# Mutations in a minibinder against very short patch repair endonuclease

The target is a bacterial very short patch repair endonuclease.

Target sequence: MADIFSKEKRHEIMSRIRNKDTKIEIKVRNWLFHHGIRYRKNYEKVTGKPDIVITKYKIAIFVHGCFWHAHENCKLCRFPKTQVEFWKEKLERNKERDIRIIQDLTKDGWNVFVLWECQVENNFDETMNSLLENILKIKAEHEKT

Starting binder sequence: QELTEEEKEERALNQMASEIIETIEFVENDLKTVSLAIESLEDILEDLEELSKNPTARMLIEFTEEIIEELEKIKKKLQ

The two are predicted to dock like this:
């Protein structure tokens, strides 16, 4: 899309943006946008700060890097050869936190989905179509009359 | 380390600013994406209005309203 807005105004707003999103996060959000899913980005109001939230249907979506979140049996998850005990402990703490966050959200009635980096990069269409099917099912159940 | 309520508010506003910019970047020169962007920006505007005492939120509200006005003009040209 051609830039339809003043560069001056856009610059002012961009100066407030501190965090860079990963390419896989942007790819997922772009896909959802183009498929008509209305969501909120990086929703700090929800436990665990999900990357994507659909508040009306209590859907929380996490986009997980396979290394950082210790994706089991994943070829992208290469364990460092140096400072092994440090990384082992750090990744185990991340894993435990992720489990606790999902449990807490589920107790509060949230539908939680995790999209792994390897799935987004290597099986994108299948991953996103499966997610969409689940979103639409939840939406239909919520809107029963 | 727990964030203060003021720090939580600033993070939320920065994330909303990021979402506004990203939504604009997703727009293509077609009726579908222009319409979707207007709807998405209206959702963000509702959340911004809850924080309207914050000067940053007021700035973002004004900016978002201007974007919606421009997108509405584009939408009419595409119809």
């Amino acid at each position: 899309m051609a830039d339809i807005f003043s560069k001056e105004k856009r610059h002012e707003i961009m100066s407030r943006i501190r965090n860079k999103d990963t390419k896989i996060e942007i790819k997922v959000r772009n896909w959802l946008f183009h498929h008509g899913i209305r969501y909120r980005k990086n929703y700090e109001k929800v436990t665990g700060k999900p990357d994507i939230v659909i508040t009306k249907y209590k859907i929380a979506i996490f986009v997980h890097g396979c290394f950082w979140h210790a994706h089991e049996n994943c070829k992208l998850c290469r364990f460092p050869k140096t400072q092994v005990e440090f990384w082992k402990e750090k990744l185990e703490r991340n894993k435990e936190r992720d489990i606790r966050i999902i449990q807490d959200l589920t107790k509060d009635g949230w539908n939680v989905f995790v999209l792994w980096e390897c799935q987004v990069e290597n099986n994108f269409d299948e991953t996103m179509n499966s997610l969409l099917e689940n979103i639409l099912k939840i939406k239909a159940e919520h809107e029963k009359t | 380390q727990e964030l203060t309520e003021e720090e939580k508010e600033e993070r939320a506003l920065n994330q909303m600013a990021s979402e506004i910019i990203e939504t604009i970047e997703f727009v293509e020169n077609d009726l579908k994406t222009v319409s979707l962007a207007i709807e998405s920006l209206e959702d963000i505007l509702e959340d911004l209005e809850e924080l309207s005492k914050n000067p940053t939120a007021r700035m973002l509200i004004e900016f978002t309203e201007e974007i919606i006005e421009e997108l509405e003009k584009i939408k009419k040209k595409l119809q």

All structures and effects on binding described here are predicted by computation, and none has been measured in the laboratory.

## Helix 1 and the following loop

Trial 1 makes the mutation E19M in the binder's first helix. E19 lies against target R40 and K41, forming a salt bridge with R40 and a hydrogen bond to the backbone of K41. Predicted binding is reduced relative to the starting design, and the variant cannot be placed on the target with confidence. Methionine has a similar reach to glutamate but no charge and little capacity for hydrogen bonding, so the position probably depends on the carboxylate.

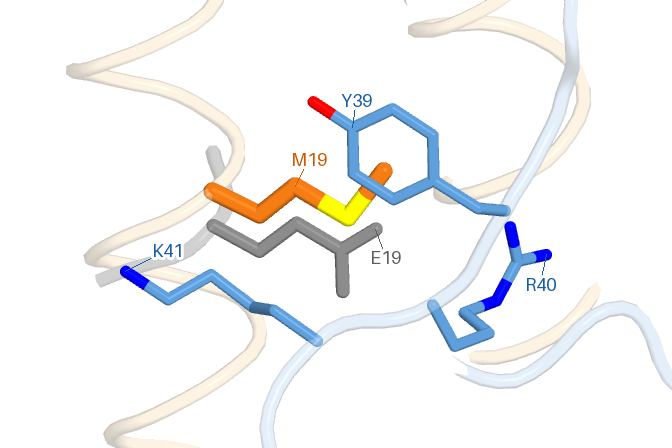
E19M beside target Y39, R40 and K41, with the old side chain in gray, the new one in orange and the target's residues in blue. Dashes in these pictures mark polar contacts in a single prediction; a bond that most other predictions lack is treated as absent in the text.

Trial 2 tests S18V at the neighboring position, where the binder's serine rests on target I17 and hydrogen bonds to target K41. The variant ranks worse, and its binding mode is uncertain. Valine might seem a natural partner for I17, but it lacks the hydroxyl and adds a branch close to the backbone. Either the loss of polarity or crowding could be responsible.

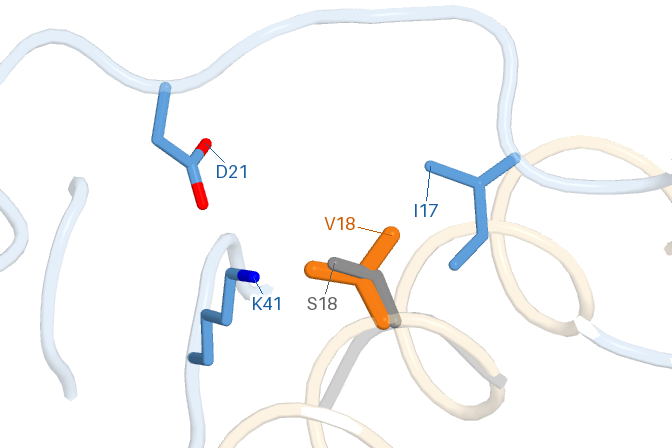
S18V, overlaid on the earlier design's pose, with target I17, D21 and K41.

In trial 3, E22A shortens a binder glutamate that forms salt bridges with target R29 and K41 but also sits near the like charge of target D21. The mutation is predicted to weaken binding, and no reliable complex emerges. Alanine would relieve any repulsion from D21, yet the attraction to the basic side chains, and the packing against them, appear to be worth more.

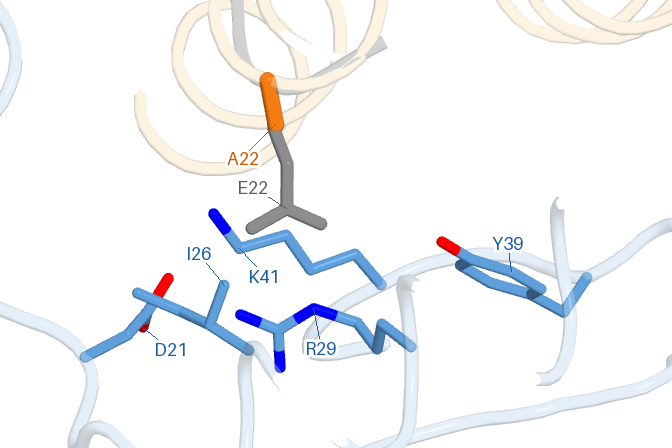
E22A, overlaid on the earlier design's pose, with target D21, I26, R29, Y39 and K41.

Trial 4 introduces E28P in the loop after helix 1, where binder E28 hydrogen bonds to target H34. Predicted affinity is lower, with no dependable placement of the binder. Proline's side chain cannot make that bond, and its ring restricts the backbone, which could distort a loop lying between two helices that both touch the target. The trial does not separate these effects.

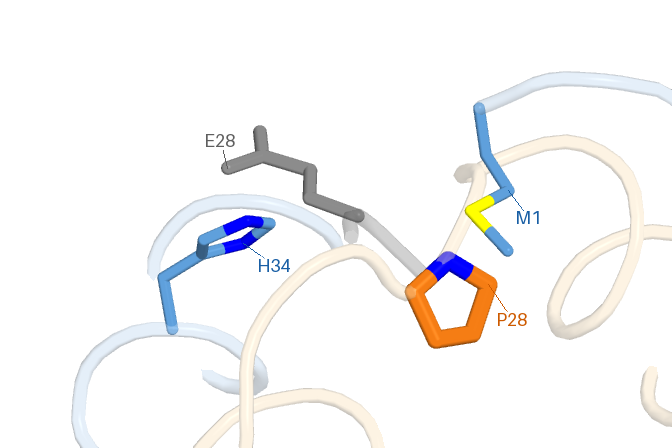
E28P, overlaid on the earlier design's pose, with target M1 and H34.

Trial 5 makes E19Y, again replacing the binder glutamate that pairs with target R40 and the K41 backbone. This variant ranks worse, and the prediction does not settle on a trustworthy pose. Tyrosine can hydrogen bond and can stack against arginine, but it is bulky and neutral. As with methionine, the missing negative charge is a likely cause, and the starting sequence remains the working design.

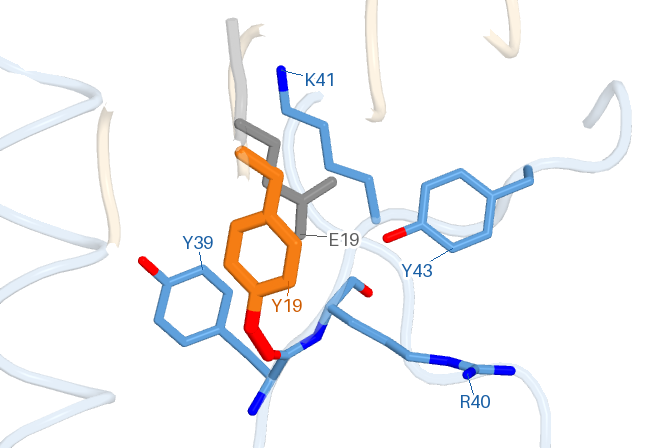
E19Y with target Y39, R40, K41 and Y43.

## Aliphatic positions in helices 3 and 2

In trial 6, I67V removes a single carbon from a side chain in the binder's third helix that packs against target F5. Predicted binding is greatly improved, and the variant becomes the working design. V67 touches F5 just as isoleucine did, so the contacts do not explain the size of the gain. The smaller hydrophobic side chain may let the aromatic ring, or the binder's own helices, settle more comfortably.

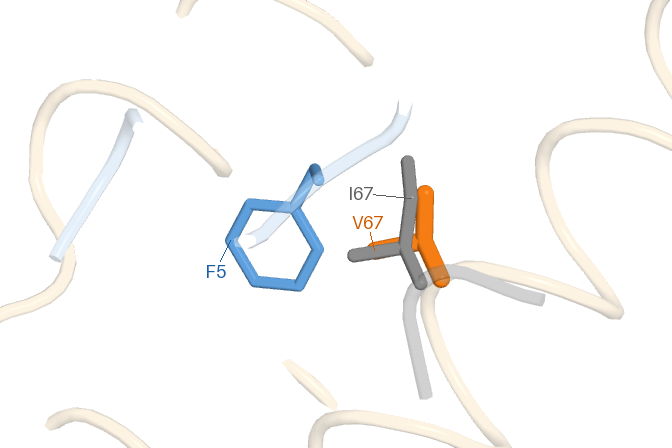
I67V with target F5.

Trial 7 applies the same substitution in helix 2, as I44V. Binder I44 only grazes target R40. The variant ranks better, and the working design now carries both valines. V44 is just as marginal a contact for R40, while elsewhere a salt bridge appears between binder E62 and target K9. A small adjustment in the packing of the binder's helices could lie behind the gain, but the new salt bridge is not necessarily its cause.

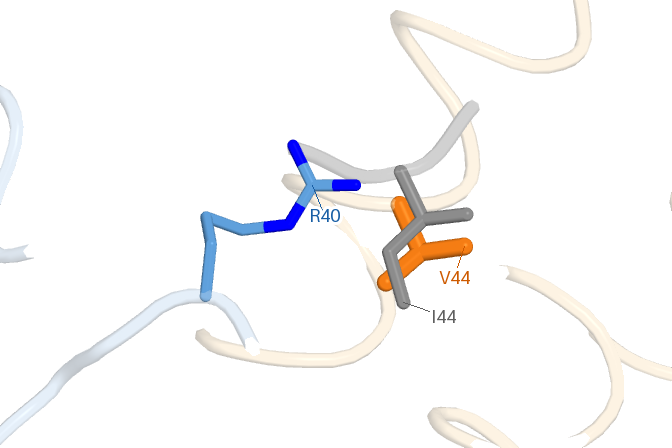
I44V with target R40.

## The surfaces around target F33 and K9

Trial 8 makes F26A at the end of helix 1. The ring of binder F26 packs against target I26, R29, N30 and F33, and its backbone hydrogen bonds to target H34. Predicted affinity is much lower, and the binder no longer has a well-defined position on the target. A methyl group cannot cover the surface that the ring does, which suggests that F26 serves as a hydrophobic anchor.

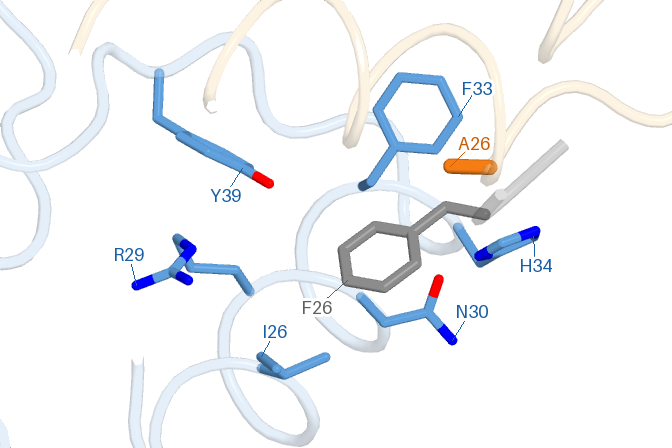
F26A with target I26, R29, N30, F33, H34 and Y39.

Trial 9 enlarges a side chain in helix 2 with A37L. Binder A37 makes only light contact with target F33. The mutation is predicted to weaken binding sharply, leaving the arrangement of the complex in doubt. Although leucine could in principle bury more of F33, a light contact does not imply spare room. The larger side chain probably collides with the target or with neighboring parts of the binder.

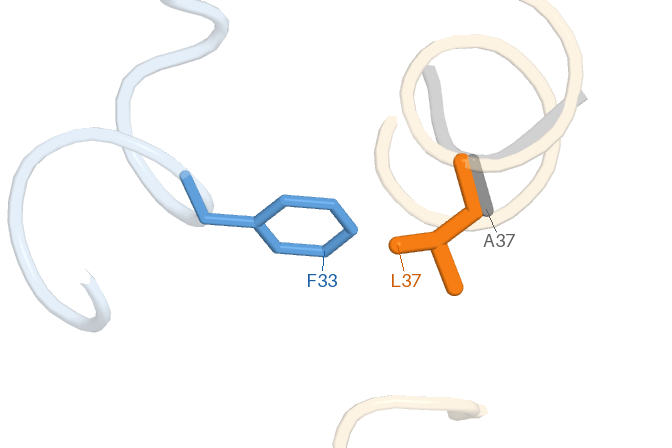
A37L, overlaid on the earlier design's pose, with target F33.

Trial 10 reverses a charge in helix 3 with E62K. In the working design, binder E62 lies against target K9 and forms a salt bridge with it. Predicted binding is essentially unchanged, and the mutation is not carried forward. K62 makes no persistent contact with the target and may simply turn toward solvent. The salt bridge therefore seems to contribute little, which also makes it an unlikely explanation for the gain from I44V.

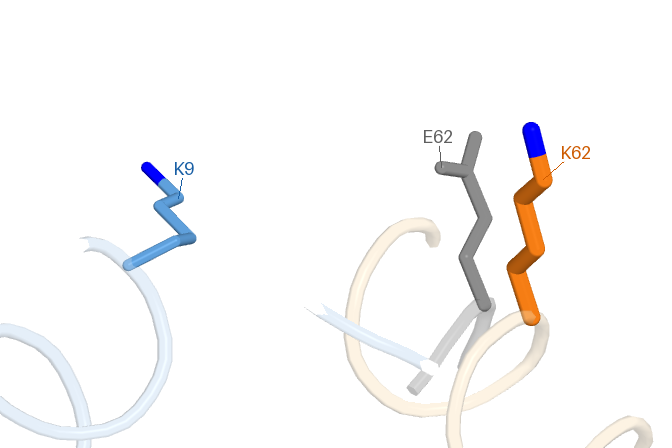
E62K with target K9.

In trial 11, L36I exchanges a helix 2 leucine for its isomer. Binder L36 lies across target F33, G36, I37 and R38. The variant ranks far worse and yields no convincing pose. Size and hydrophobicity are nearly the same, so shape is the likely cause. Isoleucine branches nearer the backbone, which may spoil the fit against this surface, and it is also somewhat less favorable in a helix.

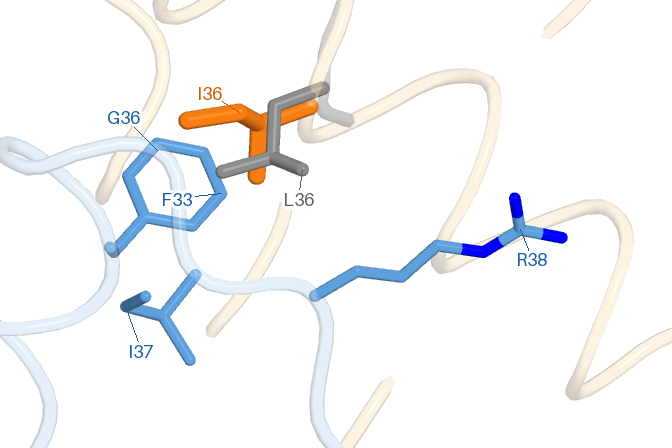
L36I, overlaid on the earlier design's pose, with target F33, G36, I37 and R38.

Trial 12 tests F26I, placing an aliphatic side chain where the binder's ring meets target I26, R29, N30 and F33. Predicted binding is greatly reduced, and the model gives no secure docking position. Taken with the alanine variant, this suggests that hydrophobicity alone is insufficient. The site seems to need the reach and flat face of phenylalanine.

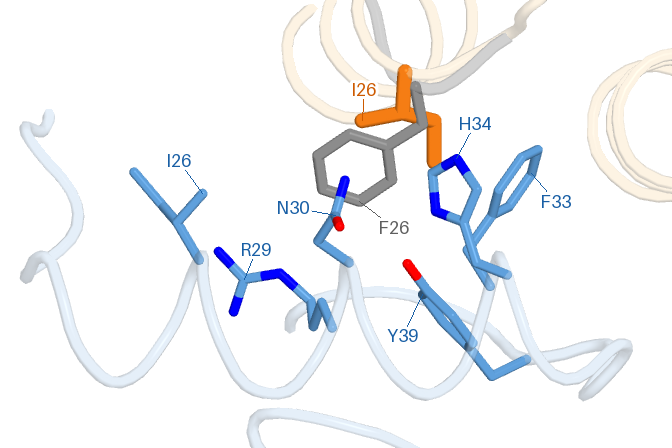
F26I, overlaid on the earlier design's pose, with target I26, R29, N30, F33, H34 and Y39.

## Along the binding face of helix 1

Trial 13 neutralizes a charge early in helix 1 with E10Q. In the working design, binder E10 forms a salt bridge with target R16. The mutation is predicted to weaken binding. Q10 has no lasting contact with the target, and a salt bridge that appears between binder E25 and target R10 does not make up the difference. Because glutamine is so close to glutamate in shape, the charge is probably what matters here.

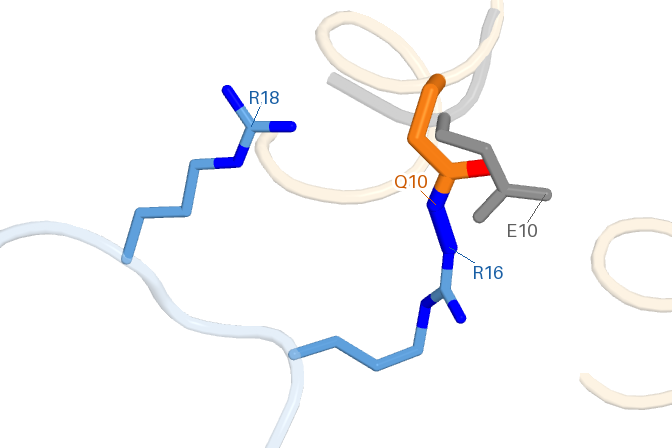
E10Q with target R16 and R18.

Trial 14 makes E19T, substituting a short polar residue for the binder glutamate that engages target R40 and the backbone of K41. Predicted affinity is much lower than that of the working design. T19 only brushes K41, and both the salt bridge and the hydrogen bond are gone. The loss extends across the interface: binder Q15 leaves target E44, binder L36 leaves target I37, and the backbone of binder F26 no longer bonds to target H34. All three replacements at position 19 remove the carboxylate, which appears to help hold the whole binder in register.

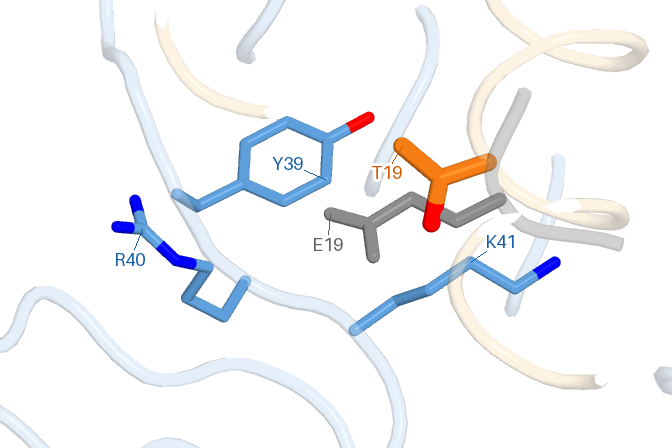
E19T with target Y39, R40 and K41.

In trial 15, F26Y adds a hydroxyl to the binder ring that sits among target I26, R29, N30 and F33. The variant ranks far worse, and its placement on the target is unresolved. The hydroxyl may not fit, or it may be buried without a hydrogen-bonding partner. With the alanine and isoleucine results, this points to a site closely matched to an unsubstituted phenyl ring.

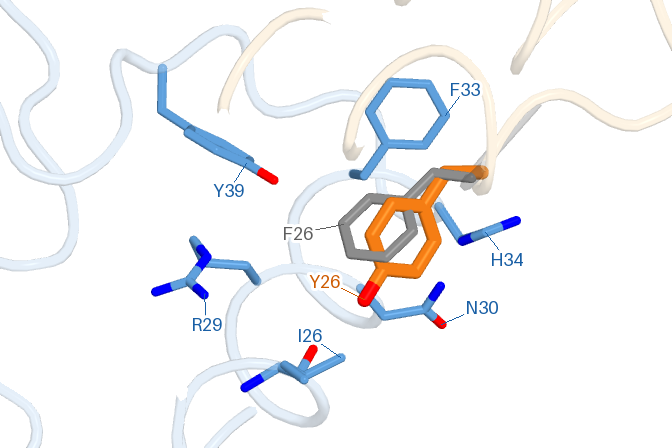
F26Y, overlaid on the earlier design's pose, with target I26, R29, N30, F33, H34 and Y39.

Trial 16 introduces a negative charge with Q15D. In the working design, binder Q15 rests against target E44. Predicted binding is improved, and the mutation is kept. D15 forms a salt bridge with target K49, although it also lies near the like charge of E44. The attraction evidently outweighs the repulsion in the model, perhaps helped by binder R11, which pairs with E44 and could offset the local negative charge.

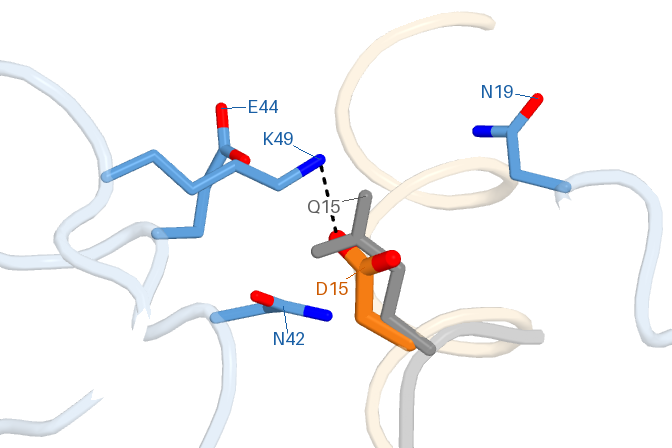
Q15D with target N19, N42, E44 and K49.

## The resulting complex

The best design overall carries Q15D, I44V and I67V. It ranks far better than the starting design, and its interface is predicted with confidence.

Final binder sequence: QELTEEEKEERALNDMASEIIETIEFVENDLKTVSLAIESLEDVLEDLEELSKNPTARMLIEFTEEVIEELEKIKKKLQ

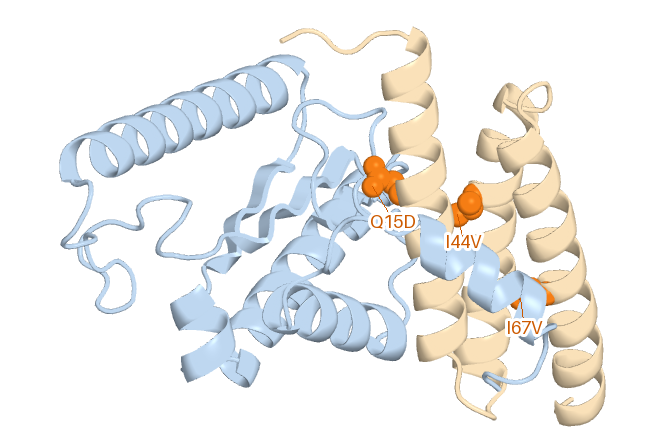
The whole final complex, with the target in pale blue, the binder in pale orange and the side chains that differ from the start as orange spheres.

## What the target wants from a binder

The predictions favor acidic side chains on helix 1 facing the target's basic residues: binder E19 at R40 and the K41 backbone, E22 at R29 and K41, E10 at R16, and D15 at K49. A nearby target carboxylate does not rule out an acid when a basic partner is in reach. Between these positions, the small polar S18 is preferred to valine, and in the following loop E28 is preferred to proline. Not every salt bridge counts, since the one from binder E62 to target K9 can be lost without a clear predicted cost.

At hydrophobic sites, the predictions favor exact shape over added bulk. The surface around target F33 is best served by phenylalanine at binder position 26, leucine at 36 and alanine at 37. Valine is favored over isoleucine at binder position 67, against target F5, and at position 44, on the fringe of the interface, though the contacts explain neither preference. The changes to avoid are removing the charge of binder E10, E19 or E22, replacing the F26 ring or adding to it, moving the branch at position 36, and enlarging position 37.